The binder covers a surface formed by the target's N-terminal loop, a nearby strand and a stretch near its C-terminus. The target is the cyanophage baseplate Pam3 plug gp18 domain-containing protein from Enterobacterales, possibly one domain of it. Every structure and binding outcome here is a computational prediction, not a measurement.

Target: MTAIIPLEQQPNQSLTIRLDNARYEITLKTLTAELMAISIARDDVLLVQNQRAMPGLLLLPNHLASRYGNFMFVTTNDEYPYYTAFGVGHELHYIPASEL

Starting design: MREKLKELIEKALKSMDENGGKIDEKVFDELVEFLKKNEFTDEVAIKFKNNFEIIMDDEDKDEDWYENLRITLEYFLKKLQ

Predicted starting complex, target first:
């Protein structure tokens, strides 16, 4: 059971979302016409900063995910995630620790 | 089934607008019970139920919790249209 992070079709955005009793801040920025960067903080601790958004990879190192979940971009045909397709083929998933 | 889910989400969003970002308990309970008693084949409805269950597992129903509920309801309402 995974959750879909409700991203908007905006080239730059930040949202705060509670997942499994933790407060996450997720920031997305456009780097090029084809590439985005993602930053993730949990309870005000920065876990990843300006990491290139890649499909099909767990975004947090195992030791930082720890007892918490992880994140993965899921896209059509393993395309690089891009804001114009958020919600229509490009999704950011939260995967609880129990599903890892 | 999709139409009933849309109706309940719209009702929940209206309730949140009327209650300063929180939600009337009766309205919320109606949505919860609908999701519990039904199994969906609609992929969008399945994903909504999954998101909703993760939101419900959070013990701290603070301002961020309600904002996440609103954002999630809005996101899936668009996809159910």
């Amino acid at each position: 059971m995974t959750a879909i992070i409700p991203l908007e079709q905006q080239p730059n955005q930040s949202l705060t979302i509670r997942l499994d009793n933790a407060r996450y801040e997720i920031t997305l920025k456009t780097l090029t016409a084809e590439l985005m960067a993602i930053s993730i903080a949990r309870d005000d601790v920065l876990l990843v900063q300006n990491q290139r958004a890649m499909p099909g990879l767990l975004l947090l190192p195992n030791h930082l995910a720890s007892r918490y979940g992880n994140f993965m971009f899921v896209t059509t045909n393993d395309e690089y995630p891009y804001y114009t397709a958020f919600g229509v083929g490009h999704e950011l998933h939260y995967i609880p620790a129990s599903e890892l | 089934m999709r139409e009933k889910l849309k109706e309940l989400i719209e009702k929940a969003l209206k309730s949140m607008d009327e209650n300063g970002g929180k939600i009337d308990e009766k309205v919320f309970d109606e949505l919860v019970e609908f999701l519990k008693k039904n199994e969906f084949t609609d992929e969008v409805a399945i994903k909504f139920k999954n998101n909703f269950e993760i939101i419900m597992d959070d013990e701290d129903k603070d301002e961020d919790w309600y904002e996440n509920l609103r954002i999630t309801l809005e996101y899936f309402l668009k996809k159910l249209q």

The 81-residue minibinder starts with helix 3 against target Met1, Ala3 and Ile4, an acidic loop beside target Arg18, and helix 4 over target Pro6 and Ile17. Each trial edits the working design, the best so far, and is compared with it. Edited residues are always the binder's, and the residues they contact are the target's.

Trial 1 makes E53D and D64N. Glu53 in helix 3 rests on Met1, and Asp64 in helix 4 on Arg18 and Arg23. The variant ranks far lower and cannot be placed confidently on the target. Removing a negative charge beside arginines may hurt, as may shortening Glu53.

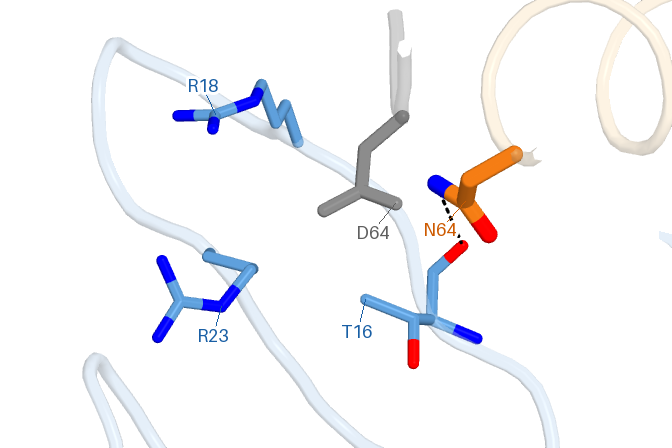
D64N near target Thr16, Arg18 and Arg23, with the old side chain gray, the new one orange and target residues blue. Dashes in these pictures mark polar contacts in a single prediction; the discussion ignores those that don't recur across predictions.

Trial 2 combines K47Y and I54K in helix 3. Lys47 lies on Ile4 and forms a salt bridge with Glu91, while Ile54 touches Met1 and Ala3. Predicted binding is much weaker, with no dependable pose. Tyrosine cannot keep the salt bridge, and lysine probably suits nonpolar neighbours poorly.

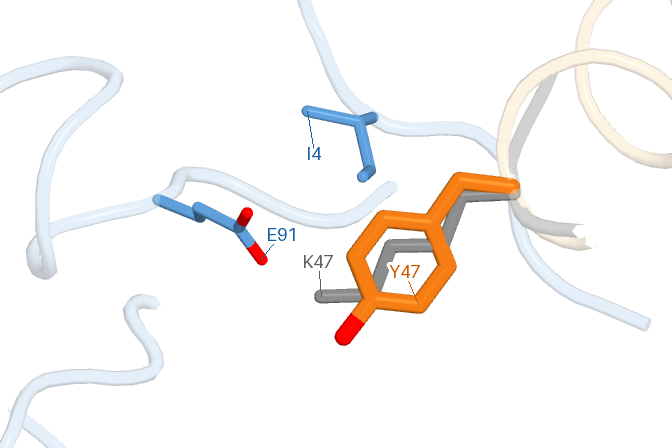
K47Y, overlaid on the earlier pose, with target Ile4 and Glu91.

Trial 3 pairs I54L, at that Met1 and Ala3 contact, with T72I in helix 4, where Thr72 grazes Pro6. This pair underperforms badly in silico. Its placement is uncertain, so no contacts explain the result.

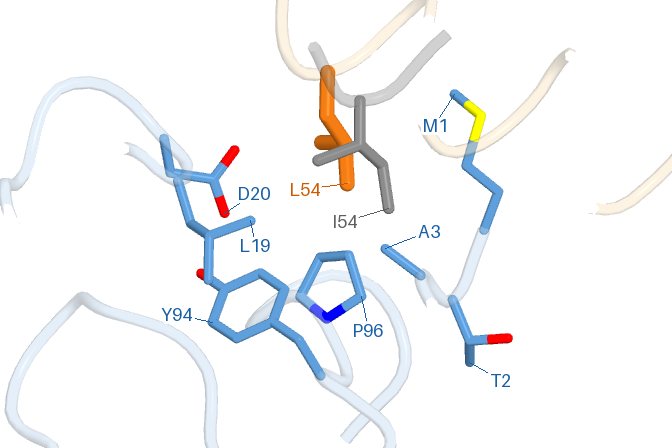
I54L with target residues including Met1, Ala3, Leu19 and Tyr94.

Trial 4 makes N50Y and I54F in helix 3. Asn50 touches Met1, and Ile54 touches Met1 and Ala3. The variant ranks far higher and becomes the working design. Tyr50 lies along Met1, Thr2 and Ala3 and hydrogen-bonds to the Met1 backbone, while Phe54 reaches Ala3, Leu19 and Tyr94. Binder Lys47 trades its Glu91 salt bridge for hydrogen bonds to Thr2. The rings plausibly cover more nonpolar surface and steady the target's N-terminus, though neither edit can be credited alone.

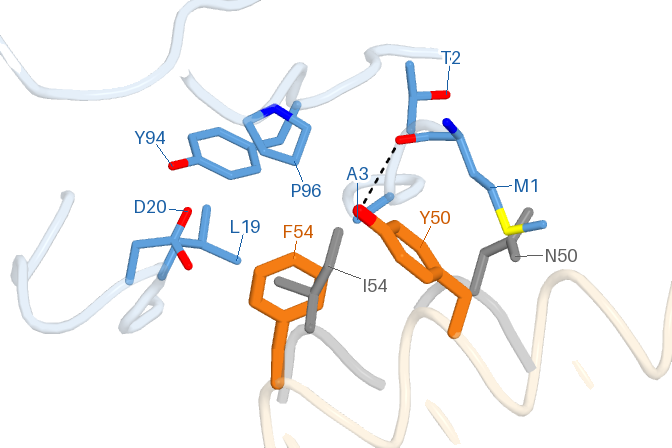
I54F and N50Y with target Met1, Thr2, Ala3, Leu19 and Tyr94.

Trial 5 edits the loop with D60E and D62Y. Both aspartates form salt bridges with Arg18. Predicted binding is far weaker. Glu60 finds no lasting partner and Tyr62 merely leans on Arg18, so lost charge pairing is a possible cause.

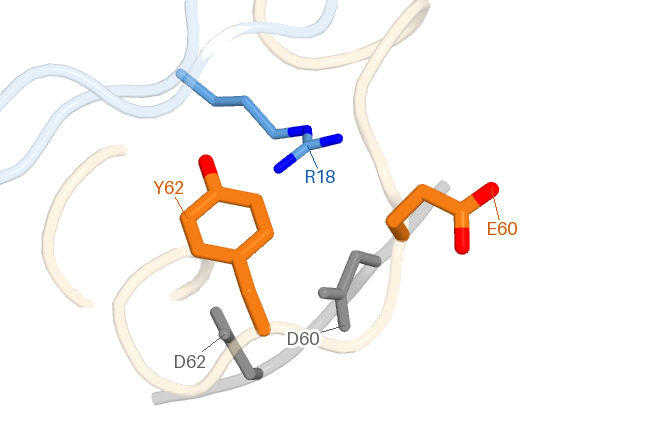
D62Y and D60E beside target Arg18.

In trial 6, I46V shortens a helix 3 residue now touching Met1, and D58M replaces a loop aspartate that is salt-bridged to Arg18. The design ranks much lower and has no reliable pose. Valine has less reach and methionine has no charge, and either could matter.

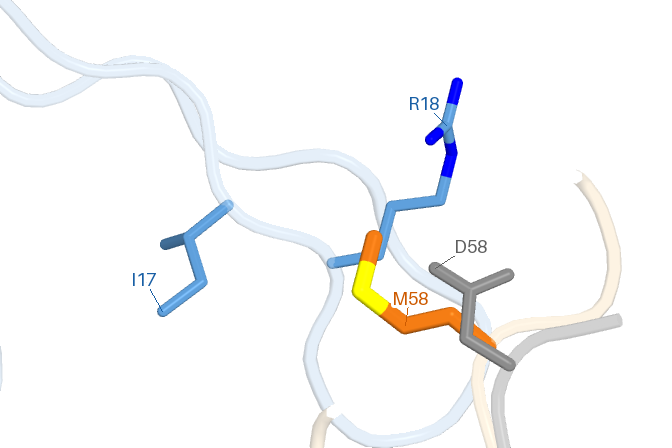
D58M, overlaid on the earlier pose, with target Ile17 and Arg18.

Trial 7 makes F54I and T72N. Phe54 sits against Ala3, Leu19 and Tyr94, and Thr72 brushes Pro6. The variant underperforms in silico by a wide margin. Ile54 only skims Ala3, Arg18 and Leu19, Asn72 skims Ile4 and Pro6, and binder Asn68 loses its hydrogen bond to the Thr16 backbone. Isoleucine seems too short to fill the ring's place.

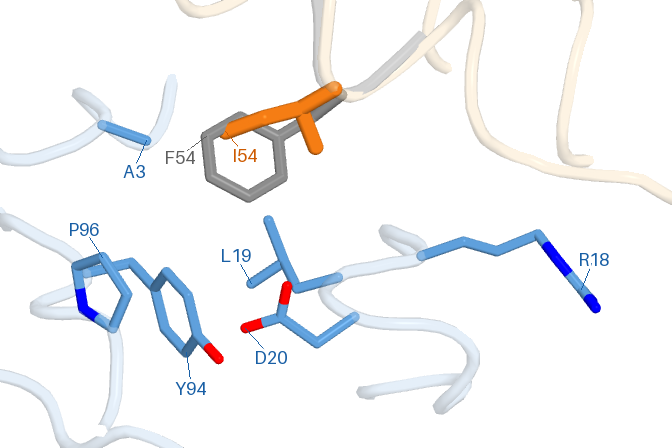
F54I with target Ala3, Arg18, Leu19 and Tyr94.

Trial 8 changes the same residues, with the same starting contacts, through F54W and T72V. It ranks far lower, and the complex is not confidently predicted. Tryptophan may be too bulky here, although Thr72 has also changed whenever position 54 has been edited alongside it, and could share the blame.

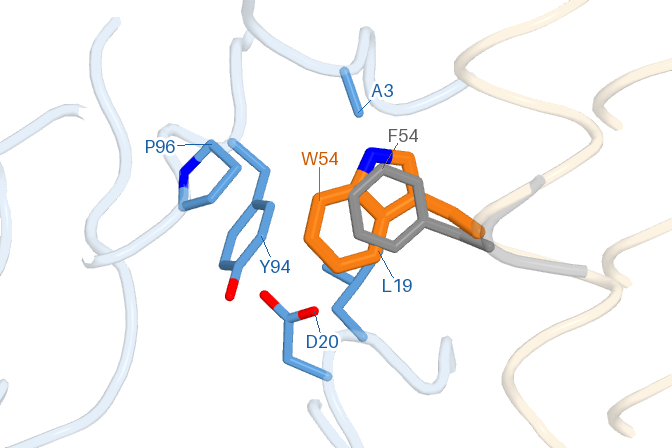
F54W, overlaid on the earlier pose, with target Ala3, Leu19 and Tyr94.

Trial 9 brings Y50F and K79D. Tyr50 covers Met1 through Ala3 and bonds to the Met1 backbone. Lys79, in helix 4, bonds to the Gly87 backbone and pairs with Glu91. Predicted binding is much weaker. Phe50 keeps the packing and adds Pro96 but lacks the hydrogen bond, and Asp79 only grazes Gly87. Binder Lys47 and Asn68 lose their bonds to Thr2 and Thr16, respectively. Both the missing hydroxyl and the reversed charge are plausible causes.

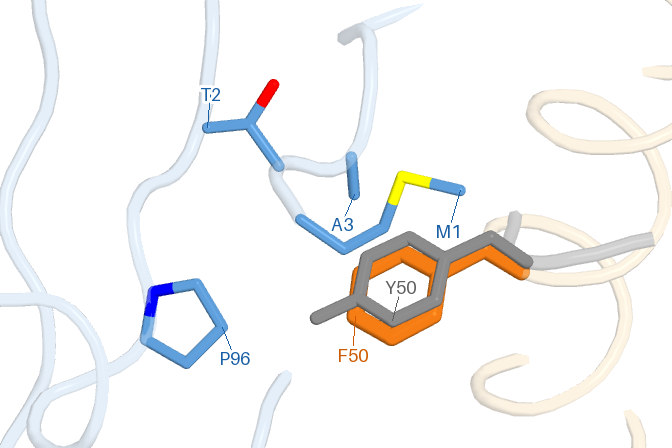
Y50F with target Met1, Thr2, Ala3 and Pro96.

Trial 10 makes V44I and K47T in helix 3. Val44 has no regular target contact, whereas Lys47 touches Ile4 and hydrogen-bonds to the backbone and side chain of Thr2. The result ranks far lower. Ile44 stays clear of the target and Thr47 keeps only Ile4, suggesting that threonine cannot reach Thr2.

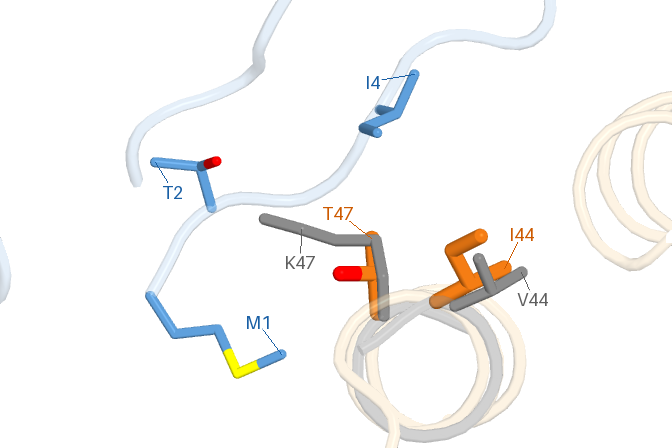
K47T and V44I with target Met1, Thr2 and Ile4.

In trial 11, K47I replaces that same Thr2-bonding lysine, and I71A trims a helix 4 residue resting on Pro6. The pair underperforms heavily in silico, without a settled pose. Isoleucine offers no side-chain hydrogen bond, and alanine probably leaves Pro6 less covered.

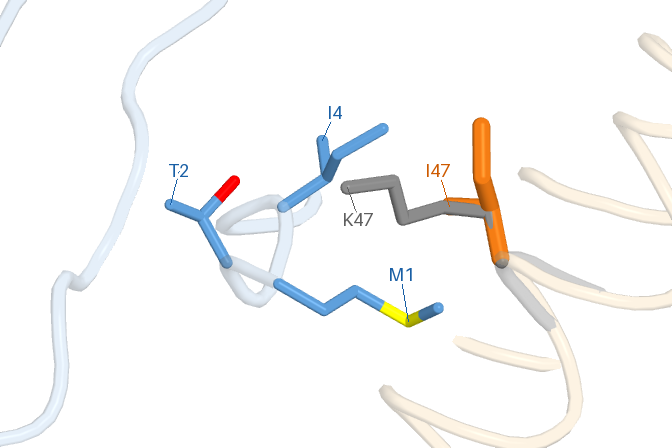
K47I, overlaid on the earlier pose, with target Met1, Thr2 and Ile4.

Trial 12 combines F54V, at the Ala3, Leu19 and Tyr94 patch, with W65E in helix 4, where Trp65 just brushes Arg18. Predicted binding is far weaker and the placement uncertain. Valine likely underfills the patch, and losing tryptophan might disturb the binder's own fold.

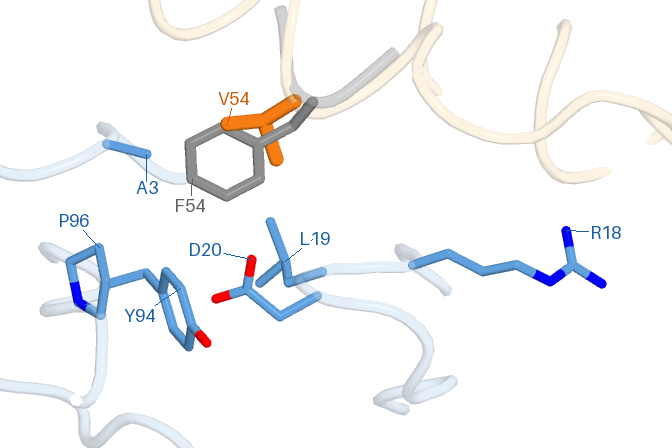
F54V, overlaid on the earlier pose, with target Ala3, Leu19 and Tyr94.

Trial 13 makes I46L and N51L in helix 3. Ile46 touches Met1, while Asn51 contacts Ala3 and hydrogen-bonds to the Ile4 backbone. The variant ranks much lower, with no trustworthy pose. Leucine resembles asparagine in size but would leave its backbone partner unsatisfied.

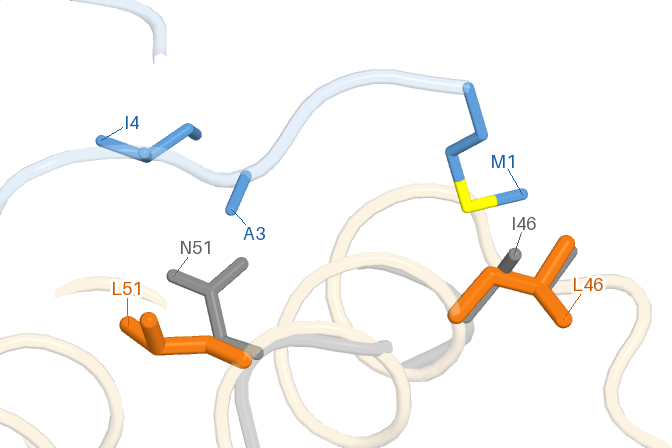
N51L and I46L, overlaid on the earlier pose, with target Met1, Ala3 and Ile4.

Trial 14 takes that Ile4-bonding asparagine through N51F and adds Y75N in helix 4, where Tyr75 covers Ile4, Pro6 and Gly87. It underperforms greatly in silico and finds no convincing placement. Losing the hydrogen bond, the tyrosine's broad cover or both could account for this.

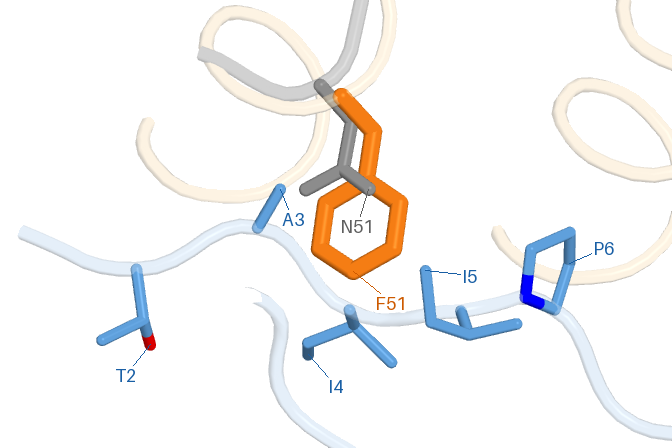
N51F, overlaid on the earlier pose, with target Thr2 through Pro6.

Trial 15 makes I55L in helix 3 and M56F in the following loop. Neither old residue contacts the target consistently. Predicted binding is stronger, and both edits enter the working design. Leu55 meets Ile17, while Phe56 remains off the target. Binder Lys47, Asn51 and Phe54 pick up Met1, Ile4 and Pro96, respectively. Binder Ile46 leaves Met1, and Asp58 and Asp62 lose contacts with Arg18. Better nonpolar packing may outweigh those losses, though the edits are not tested separately.

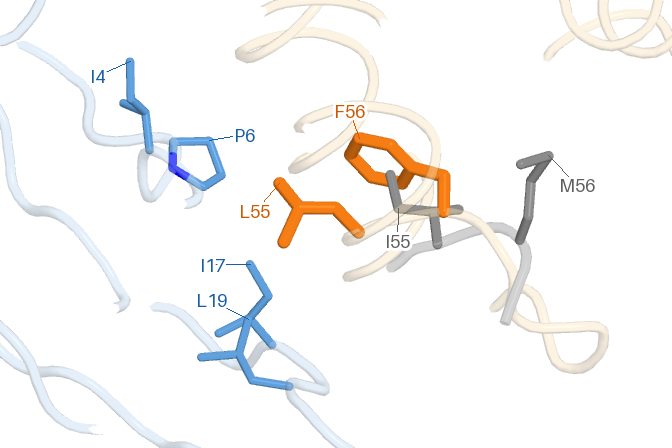
I55L and M56F with target Ile4, Pro6, Ile17 and Leu19.

Trial 16 pairs L55H with K79P. Leu55 rests on Ile17, and Lys79 now only brushes Glu91. The design ranks far lower. His55 keeps Ile17 and bonds to the Ile4 backbone, but Pro79 makes no stable contact, and binder Lys47 loses Met1 and Thr2. Histidine may be too polar here, or proline may distort helix 4.

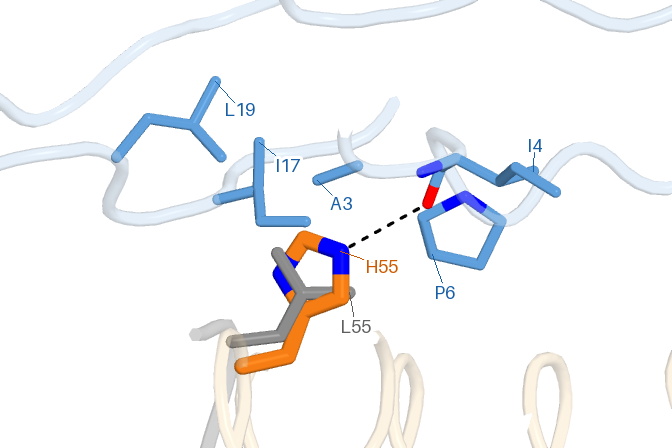
L55H with target Ala3, Ile4, Pro6, Ile17 and Leu19.

Trial 17 makes F56E and D64E. Phe56 lies off the target, and Asp64 touches Thr16. Predicted binding is much weaker. Glu56 also stays off the target, while Glu64 keeps Thr16 and gains salt bridges with Arg18 and Arg23. However, binder Lys47, Phe54 and Leu55 lose Met1, Pro96 and Ile17, respectively. The new charge pairs apparently do not make up for that packing.

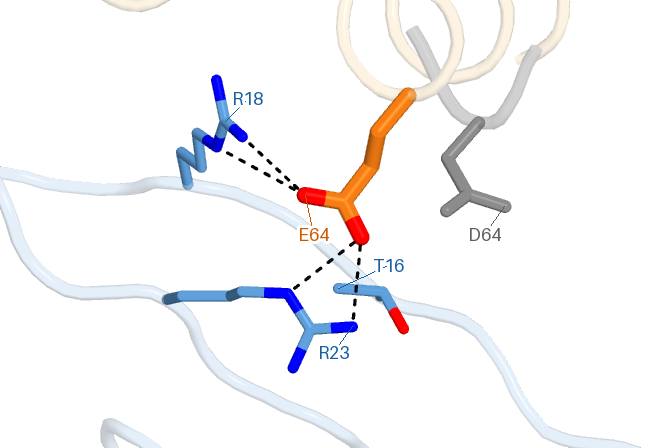
D64E with target Thr16, Arg18 and Arg23.

Trial 18 combines K47N and R70E. Lys47 touches Met1 and Ile4 and bonds to Thr2, while Arg70 in helix 4 pairs with Glu8. The variant underperforms in silico. Asn47 retains only Met1 and Glu70 has no steady partner, although binder Ile46 regains Met1. The lost hydrogen bonds and salt bridge could each contribute.

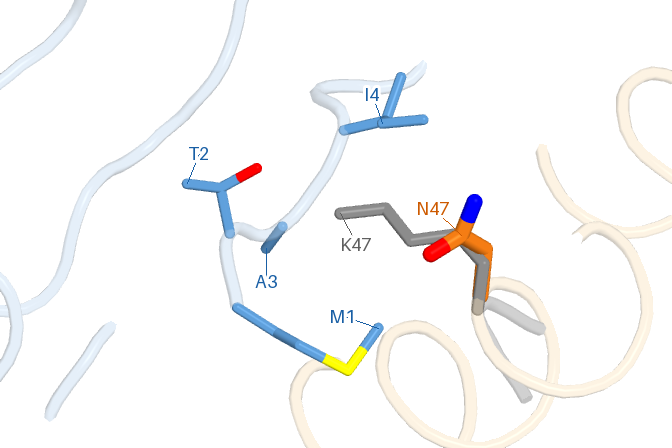
K47N with target Met1 through Ile4.

The best design is that of trial 15, carrying N50Y, I54F, I55L and M56F. It ranks far higher than the start, and its interface is confidently predicted.

Final design: MREKLKELIEKALKSMDENGGKIDEKVFDELVEFLKKNEFTDEVAIKFKYNFEFLFDDEDKDEDWYENLRITLEYFLKKLQ

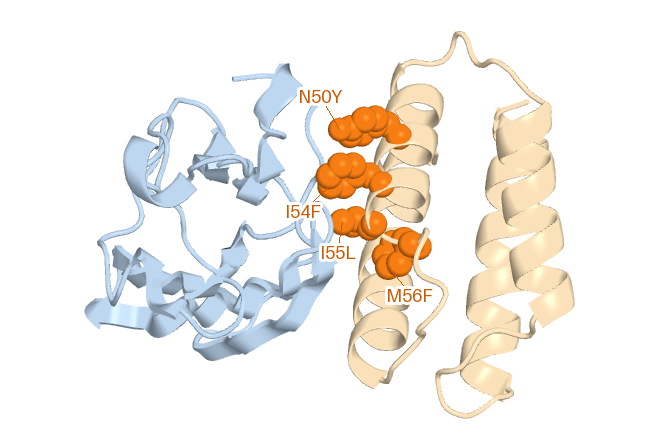
The whole final complex, with the target pale blue, the binder pale orange and side chains that differ from the start as orange spheres.

The predictions favor a binder that holds the target's N-terminal loop through both packing and backbone hydrogen bonds. In helix 3, that means a long donor, Lys47, for target Thr2, a hydroxyl-bearing ring, Tyr50, for target Met1, and a small amide, Asn51, for target Ile4. Beside these, they favor binder Phe54 on the target's Ala3, Leu19, Tyr94 and Pro96 patch, and binder Leu55 on target Ile17. In helix 4, the best design covers target Pro6 with Ile71 and target Ile4 with Tyr75, bonds Asn68 to the target Thr16 backbone, and pairs Arg70 with target Glu8.

The predictions argue against replacing binder Lys47 or Asn51, putting a smaller or bulkier residue in place of Phe54, reversing the charge of Arg70 or Lys79, and gaining salt bridges to the target's arginines at the expense of nonpolar packing. Because every trial changes two residues, each single-position preference remains an inference.